Substitutions in a nanobody against a carboxymuconolactone decarboxylase family protein

The target, a carboxymuconolactone decarboxylase family protein from Bacteroidota: MLDDYVAAYNSFRANSGFTPQEQEVVFLSIAYVNNCTYCMAAHSFVGDNMTHVPVEVTDAIRSNSDIPDVKLKALSLFAKSVTMNRGLPTETDIENFLSAGYTQNHILAVISGVGVKTMSNYFNHIFNTPIDDAFKGRVWEKN

The starting nanobody, numbered sequentially rather than by an antibody scheme: QVQLQESGGGLVQPGGSLRLSCAASGTKKNPPVMGWYRQAPGKERELVASIFQYGLTIYAESVEGRFTISRDNVKNTLYLQMNSLKPEDTAMYYCRDYNSKSWGQGTQVTVSS

The site was mostly helical. It included a hydrophobic patch at target F45, V46 and M50, a helical stretch from L2 to R13, and an acidic edge at D132 and D133. The binder met it mainly through CDR2, with help from CDR3 and the framework. All structures here were modelled, and all effects on binding were predicted from those models, not measured. Each trial began from the best design so far, called the parent.

Trial 1 made Y54A+Y98F+N99H. In CDR2, Y54 had touched target L2. In CDR3, Y98 had rested on target F45 and M50, while N99 met target D133 and hydrogen-bonded to the A134 backbone. The variant came out far behind in the prediction. It could not be placed reliably, so the cause remained unclear.

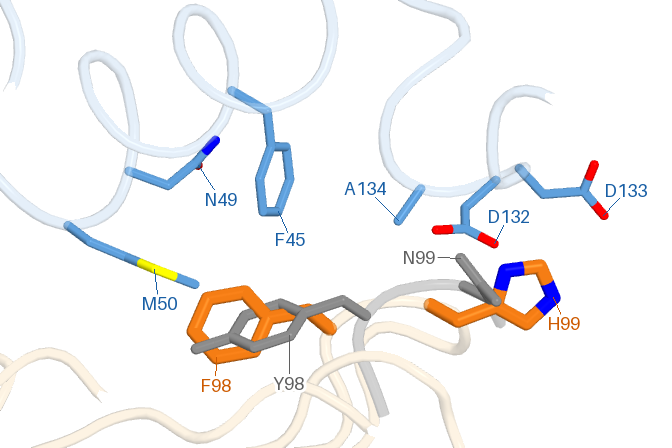
Binder Y98F+N99H near target F45, M50, D133 and A134, with old side chains gray, new ones orange and target residues blue. The close-ups each come from a single predicted structure, whose polar contacts are dashed; the description keeps to bonds found in a majority of the models.

Trial 2 made P31D+I58L+N99D. P31 in CDR1 had no lasting contact, I58 in CDR2 lay against target R13 and V46, and N99 met target D133 and A134. The calculation favored this set, which became the parent. D31 remained without a steady partner, L58 touched target R13, M50 and T51, and D99 kept the backbone bond despite nearing the like-charged target D132. Elsewhere, binder K29 gained a salt bridge to target D132, binder V33 reached target A134, and binder Q53 hydrogen-bonded to target Y38. These gains may have outweighed the repulsion, but no single substitution could be credited.

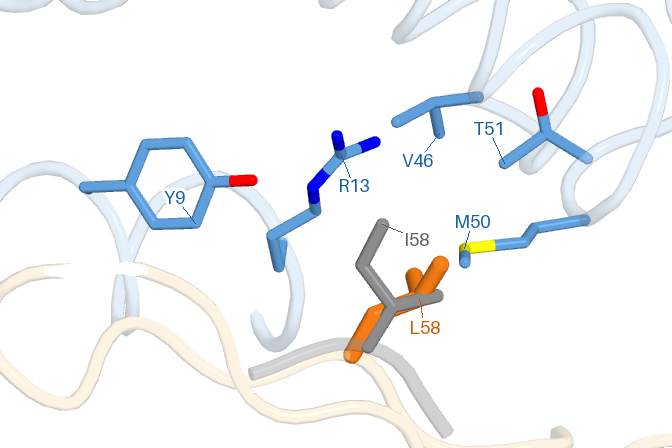
Binder I58L near target R13, V46, M50 and T51.

Trial 3 made Y54M+T57Q+Y98W. Y54 had touched target L2 and F123, T57 in CDR2 had a backbone hydrogen bond to target N10, and Y98 lay on target F45 and M50. The prediction was essentially unchanged, and the parent stayed. M54 touched target L2 and Y5, Q57 kept the backbone bond, and W98 added target N49. Keeping hydrophobic bulk at 54 and an aromatic ring at 98 probably made the set tolerable.

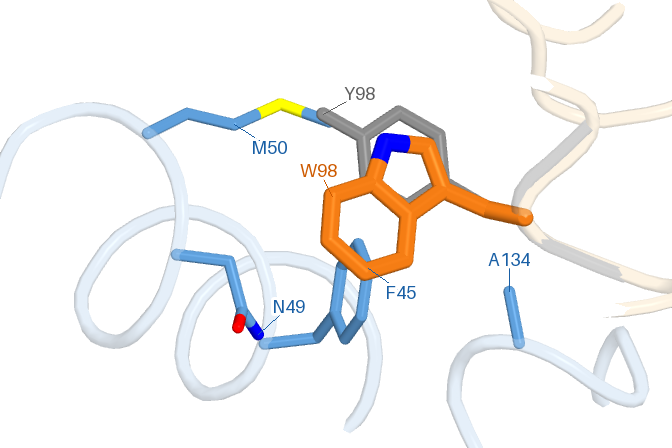
Binder Y98W near target F45, N49 and M50.

Trial 4 made F52N in CDR2, where the ring had lain against target V46 and M50. This was predicted to destabilize the complex greatly. No dependable pose emerged, but a small polar amide was presumably a poor replacement for a ring covering hydrophobic surface.

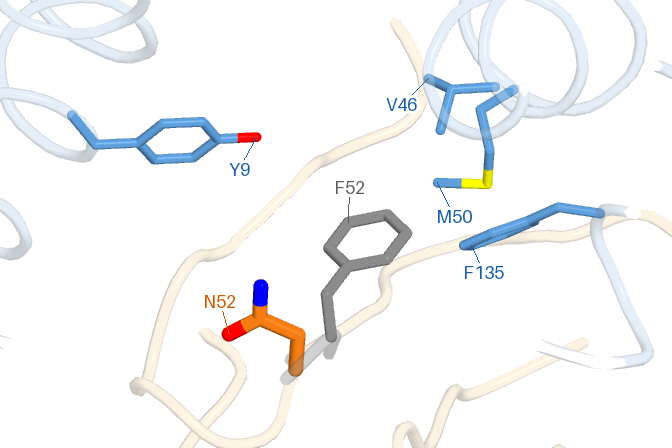
Binder F52N near target V46 and M50.

Trial 5 made L56F in CDR2, at a leucine touching target Y5, V6 and Y9. The calculation strongly disfavored it. F56 touched the same residues, and binder F52 gained target F135, so the contacts did not explain the loss. The larger, stiffer ring may have crowded the helix.

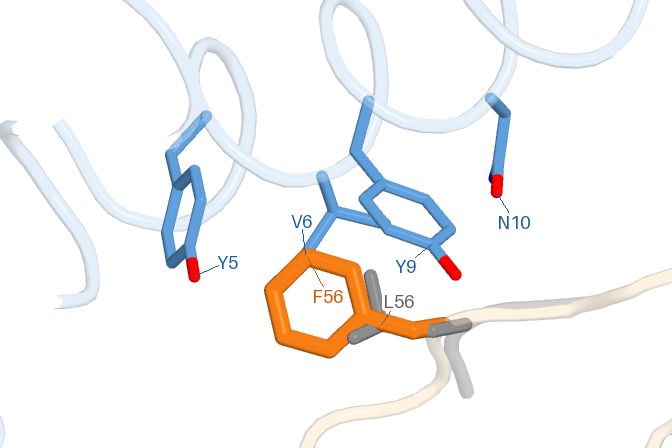
Binder L56F near target Y5, V6 and Y9.

Trial 6 made S50N in CDR2, where the serine sat against target M50. In the prediction it fell far behind the parent. N50 still touched that methionine, while binder V33 lost target A134. There may have been too little room for the larger polar group.

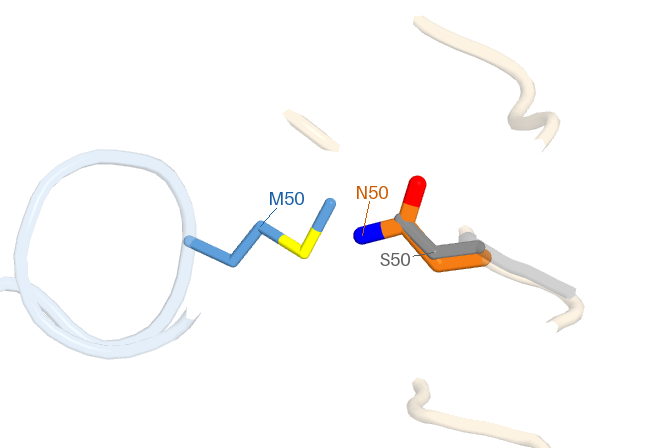
Binder S50N beside target M50.

Trial 7 made Q53R in CDR2, replacing a glutamine hydrogen-bonded to target Y38. It was predicted to stabilize the complex and was carried forward. R53 kept that bond, lay along target T129, bonded to the P130 backbone and formed a salt bridge with D132. Binder K29 moved its salt bridge from target D132 to D133. Arginine's reach and positive charge apparently let the binder engage both acids.

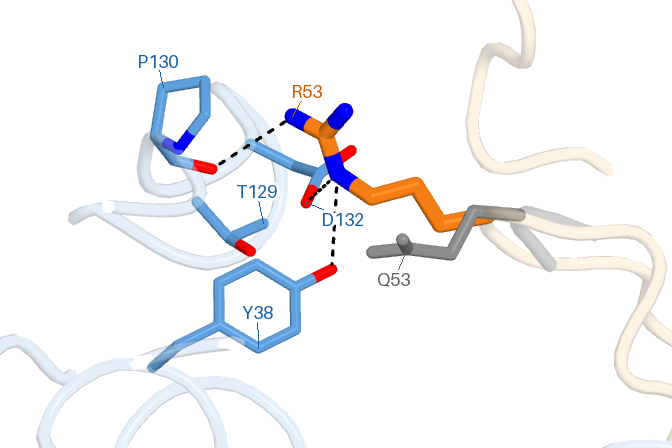
Binder Q53R near target Y38, T129, P130 and D132.

Trial 8 made L56S, at the leucine lying on target Y5, V6 and Y9. The variant came out ahead in the prediction and became the parent. S56 retained only target Y9, and binder V33 lost target A134. However, binder F52 gained target Y9, and binder Y54 gained target Y5 and a hydrogen bond to N124. Read alongside L56F, this suggested that a small residue let its aromatic neighbors settle against the target.

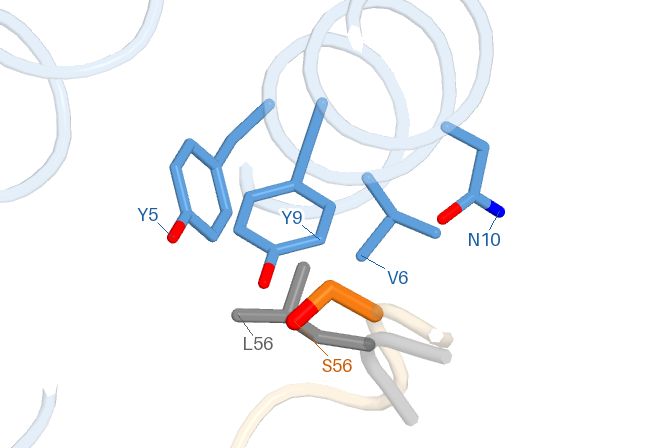
Binder L56S near target Y5, V6 and Y9.

Trial 9 made D99R in CDR3. The aspartate had bonded to the target A134 backbone while sitting near D132. The substitution was heavily disfavored by the calculation. R99 only grazed target D133, binder R53 lost its bonds to target Y38 and P130, and binder F52 lost target Y9. A short side chain that fitted the backbone bond seemed to matter more here than complementary charge.

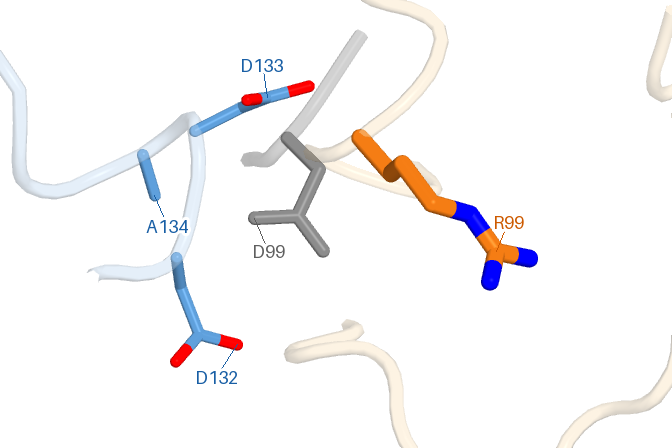
Binder D99R near target D132, D133 and A134.

Trial 10 made S50T+R53W+T57R. S50 had touched target M50, R53 had engaged target Y38, T129, P130 and D132, and T57 had bonded to target N10. The prediction put this set far behind. The pose shifted: T50 only brushed target M50, W53 kept just T129, and R57 skimmed Y9 and N10. Binder F52 also lost target Y9 and M50. Losing the polar bonds probably contributed, though the substitutions could not be separated.

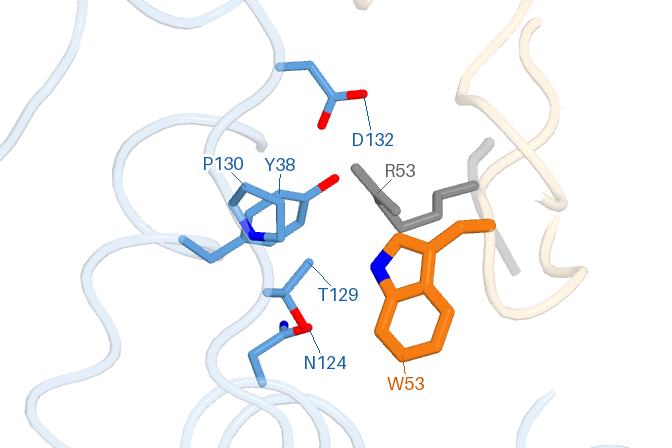
Binder R53W near target Y38, T129, P130 and D132.

Trial 11 made S50K+F52Y+S56L. S50 had met target M50, F52 had covered target Y9, V46 and M50, and S56 had touched target Y9. A large destabilization was predicted, and the binder's placement was uncertain. Restoring leucine reversed an earlier gain, and lysine may have been too large at 50. The effect of tyrosine alone remained unknown.

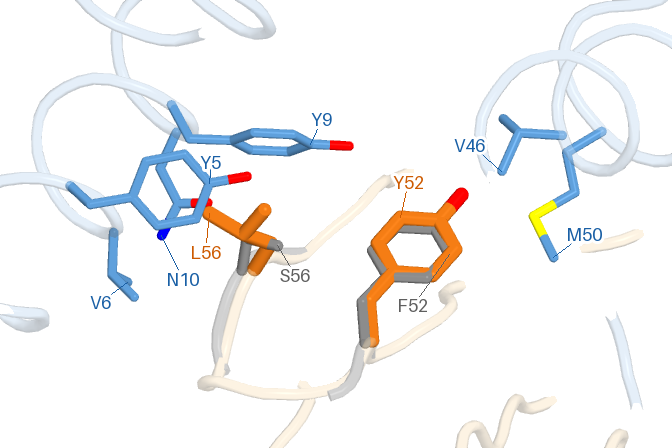
Binder F52Y+S56L, laid onto the parent's pose, near target Y5, Y9, V46 and M50.

Trial 12 made S50D+Y54M+D99Y. S50 had touched target M50, and D99 had bonded to target A134. Y54 by then lay against target L2, Y5 and F123 and hydrogen-bonded to N124 and T129. The calculation strongly disfavored the combination and gave no trustworthy pose. A charge beside the hydrophobic patch or lost hydrogen bonds could have been responsible.

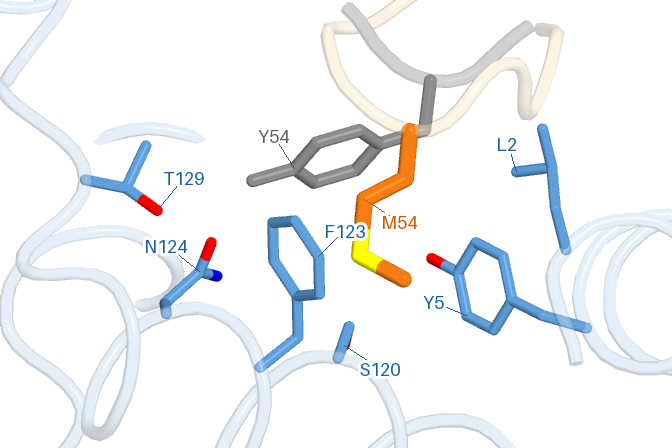
Binder Y54M near target L2, Y5, F123, N124 and T129.

Trial 13 made Y54K, at the tyrosine among target L2, Y5, F123, N124 and T129. It came out far behind in the prediction. K54 kept these partners except T129, while binder R53 lost target Y38 and T129. Since methionine had been tolerated in trial 3, albeit with other substitutions and an earlier parent, the likely problem was a positive charge among hydrophobic residues and next to binder R53.

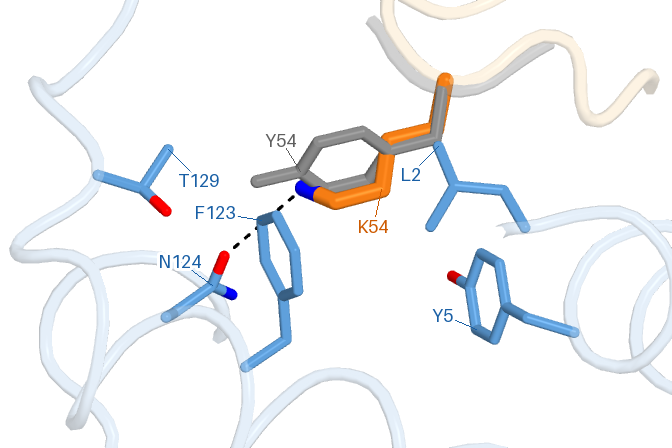
Binder Y54K near target L2, Y5, F123, N124 and T129.

Trial 14 made R53V, at the arginine engaging target Y38, T129, P130 and D132. This was predicted to destabilize the complex severely. V53 made no lasting contact, binder F52 lost target Y9, and binder Y54 lost target Y5. Valine, like tryptophan, presumably could not supply the flexible polar reach of glutamine or arginine.

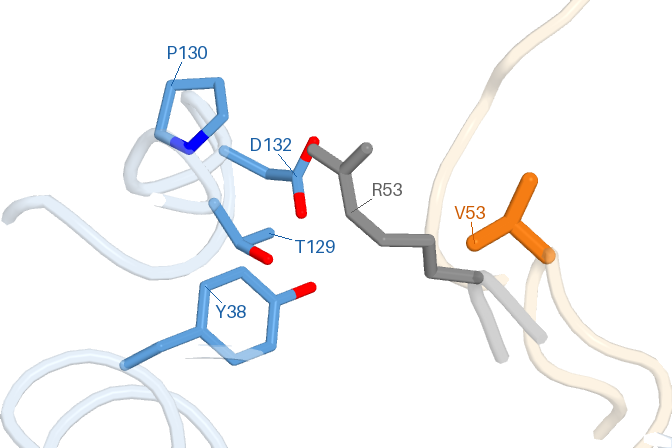
Binder R53V near target Y38, T129, P130 and D132.

Trial 15 made S50R, at the serine against target M50. The calculation disfavored it by a wide margin. No reliable placement was found, but the result fitted the idea that this position had little spare room.

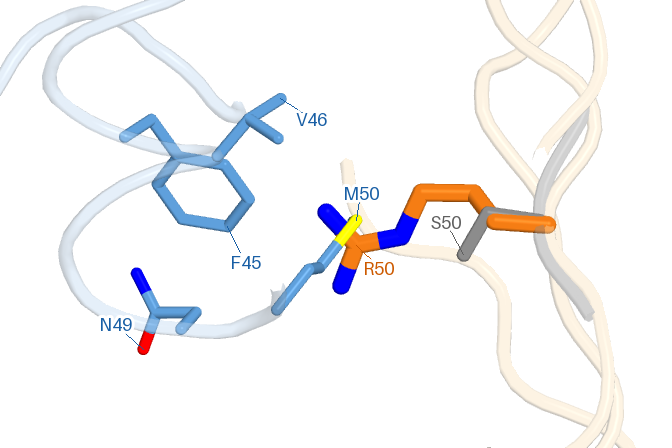
Binder S50R, laid onto the parent's pose, near target F45, V46, N49 and M50.

The best design came from trial 8 and carried P31D+Q53R+L56S+I58L+N99D. It came out far ahead of the start in the prediction, with a confidently modelled interface.

Its sequence: QVQLQESGGGLVQPGGSLRLSCAASGTKKNDPVMGWYRQAPGKERELVASIFRYGSTLYAESVEGRFTISRDNVKNTLYLQMNSLKPEDTAMYYCRDYDSKSWGQGTQVTVSS

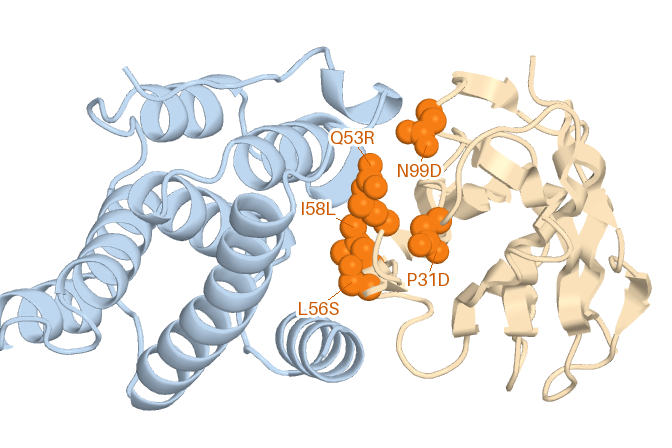
The final complex, with the target pale blue, the binder pale orange and side chains that differ from the start as orange spheres.

The predictions favored an interface carried by CDR2. Binder F52 covered target Y9, V46 and M50, with binder L47, L58 and Y98 also gathered around that methionine. Binder position 54 suited a large uncharged side chain, with tyrosine offering both packing and hydrogen bonds, and position 53 suited an arginine reaching target D132. Small serines were preferred at binder 50 and 56, and at 99 a short side chain able to bond to the target A134 backbone. The calculations argued against added bulk at 50 or 56, a small polar residue at 52, a hydrophobic one at 53, and lysine at 54 or arginine at 99, even with the target's acidic edge close by.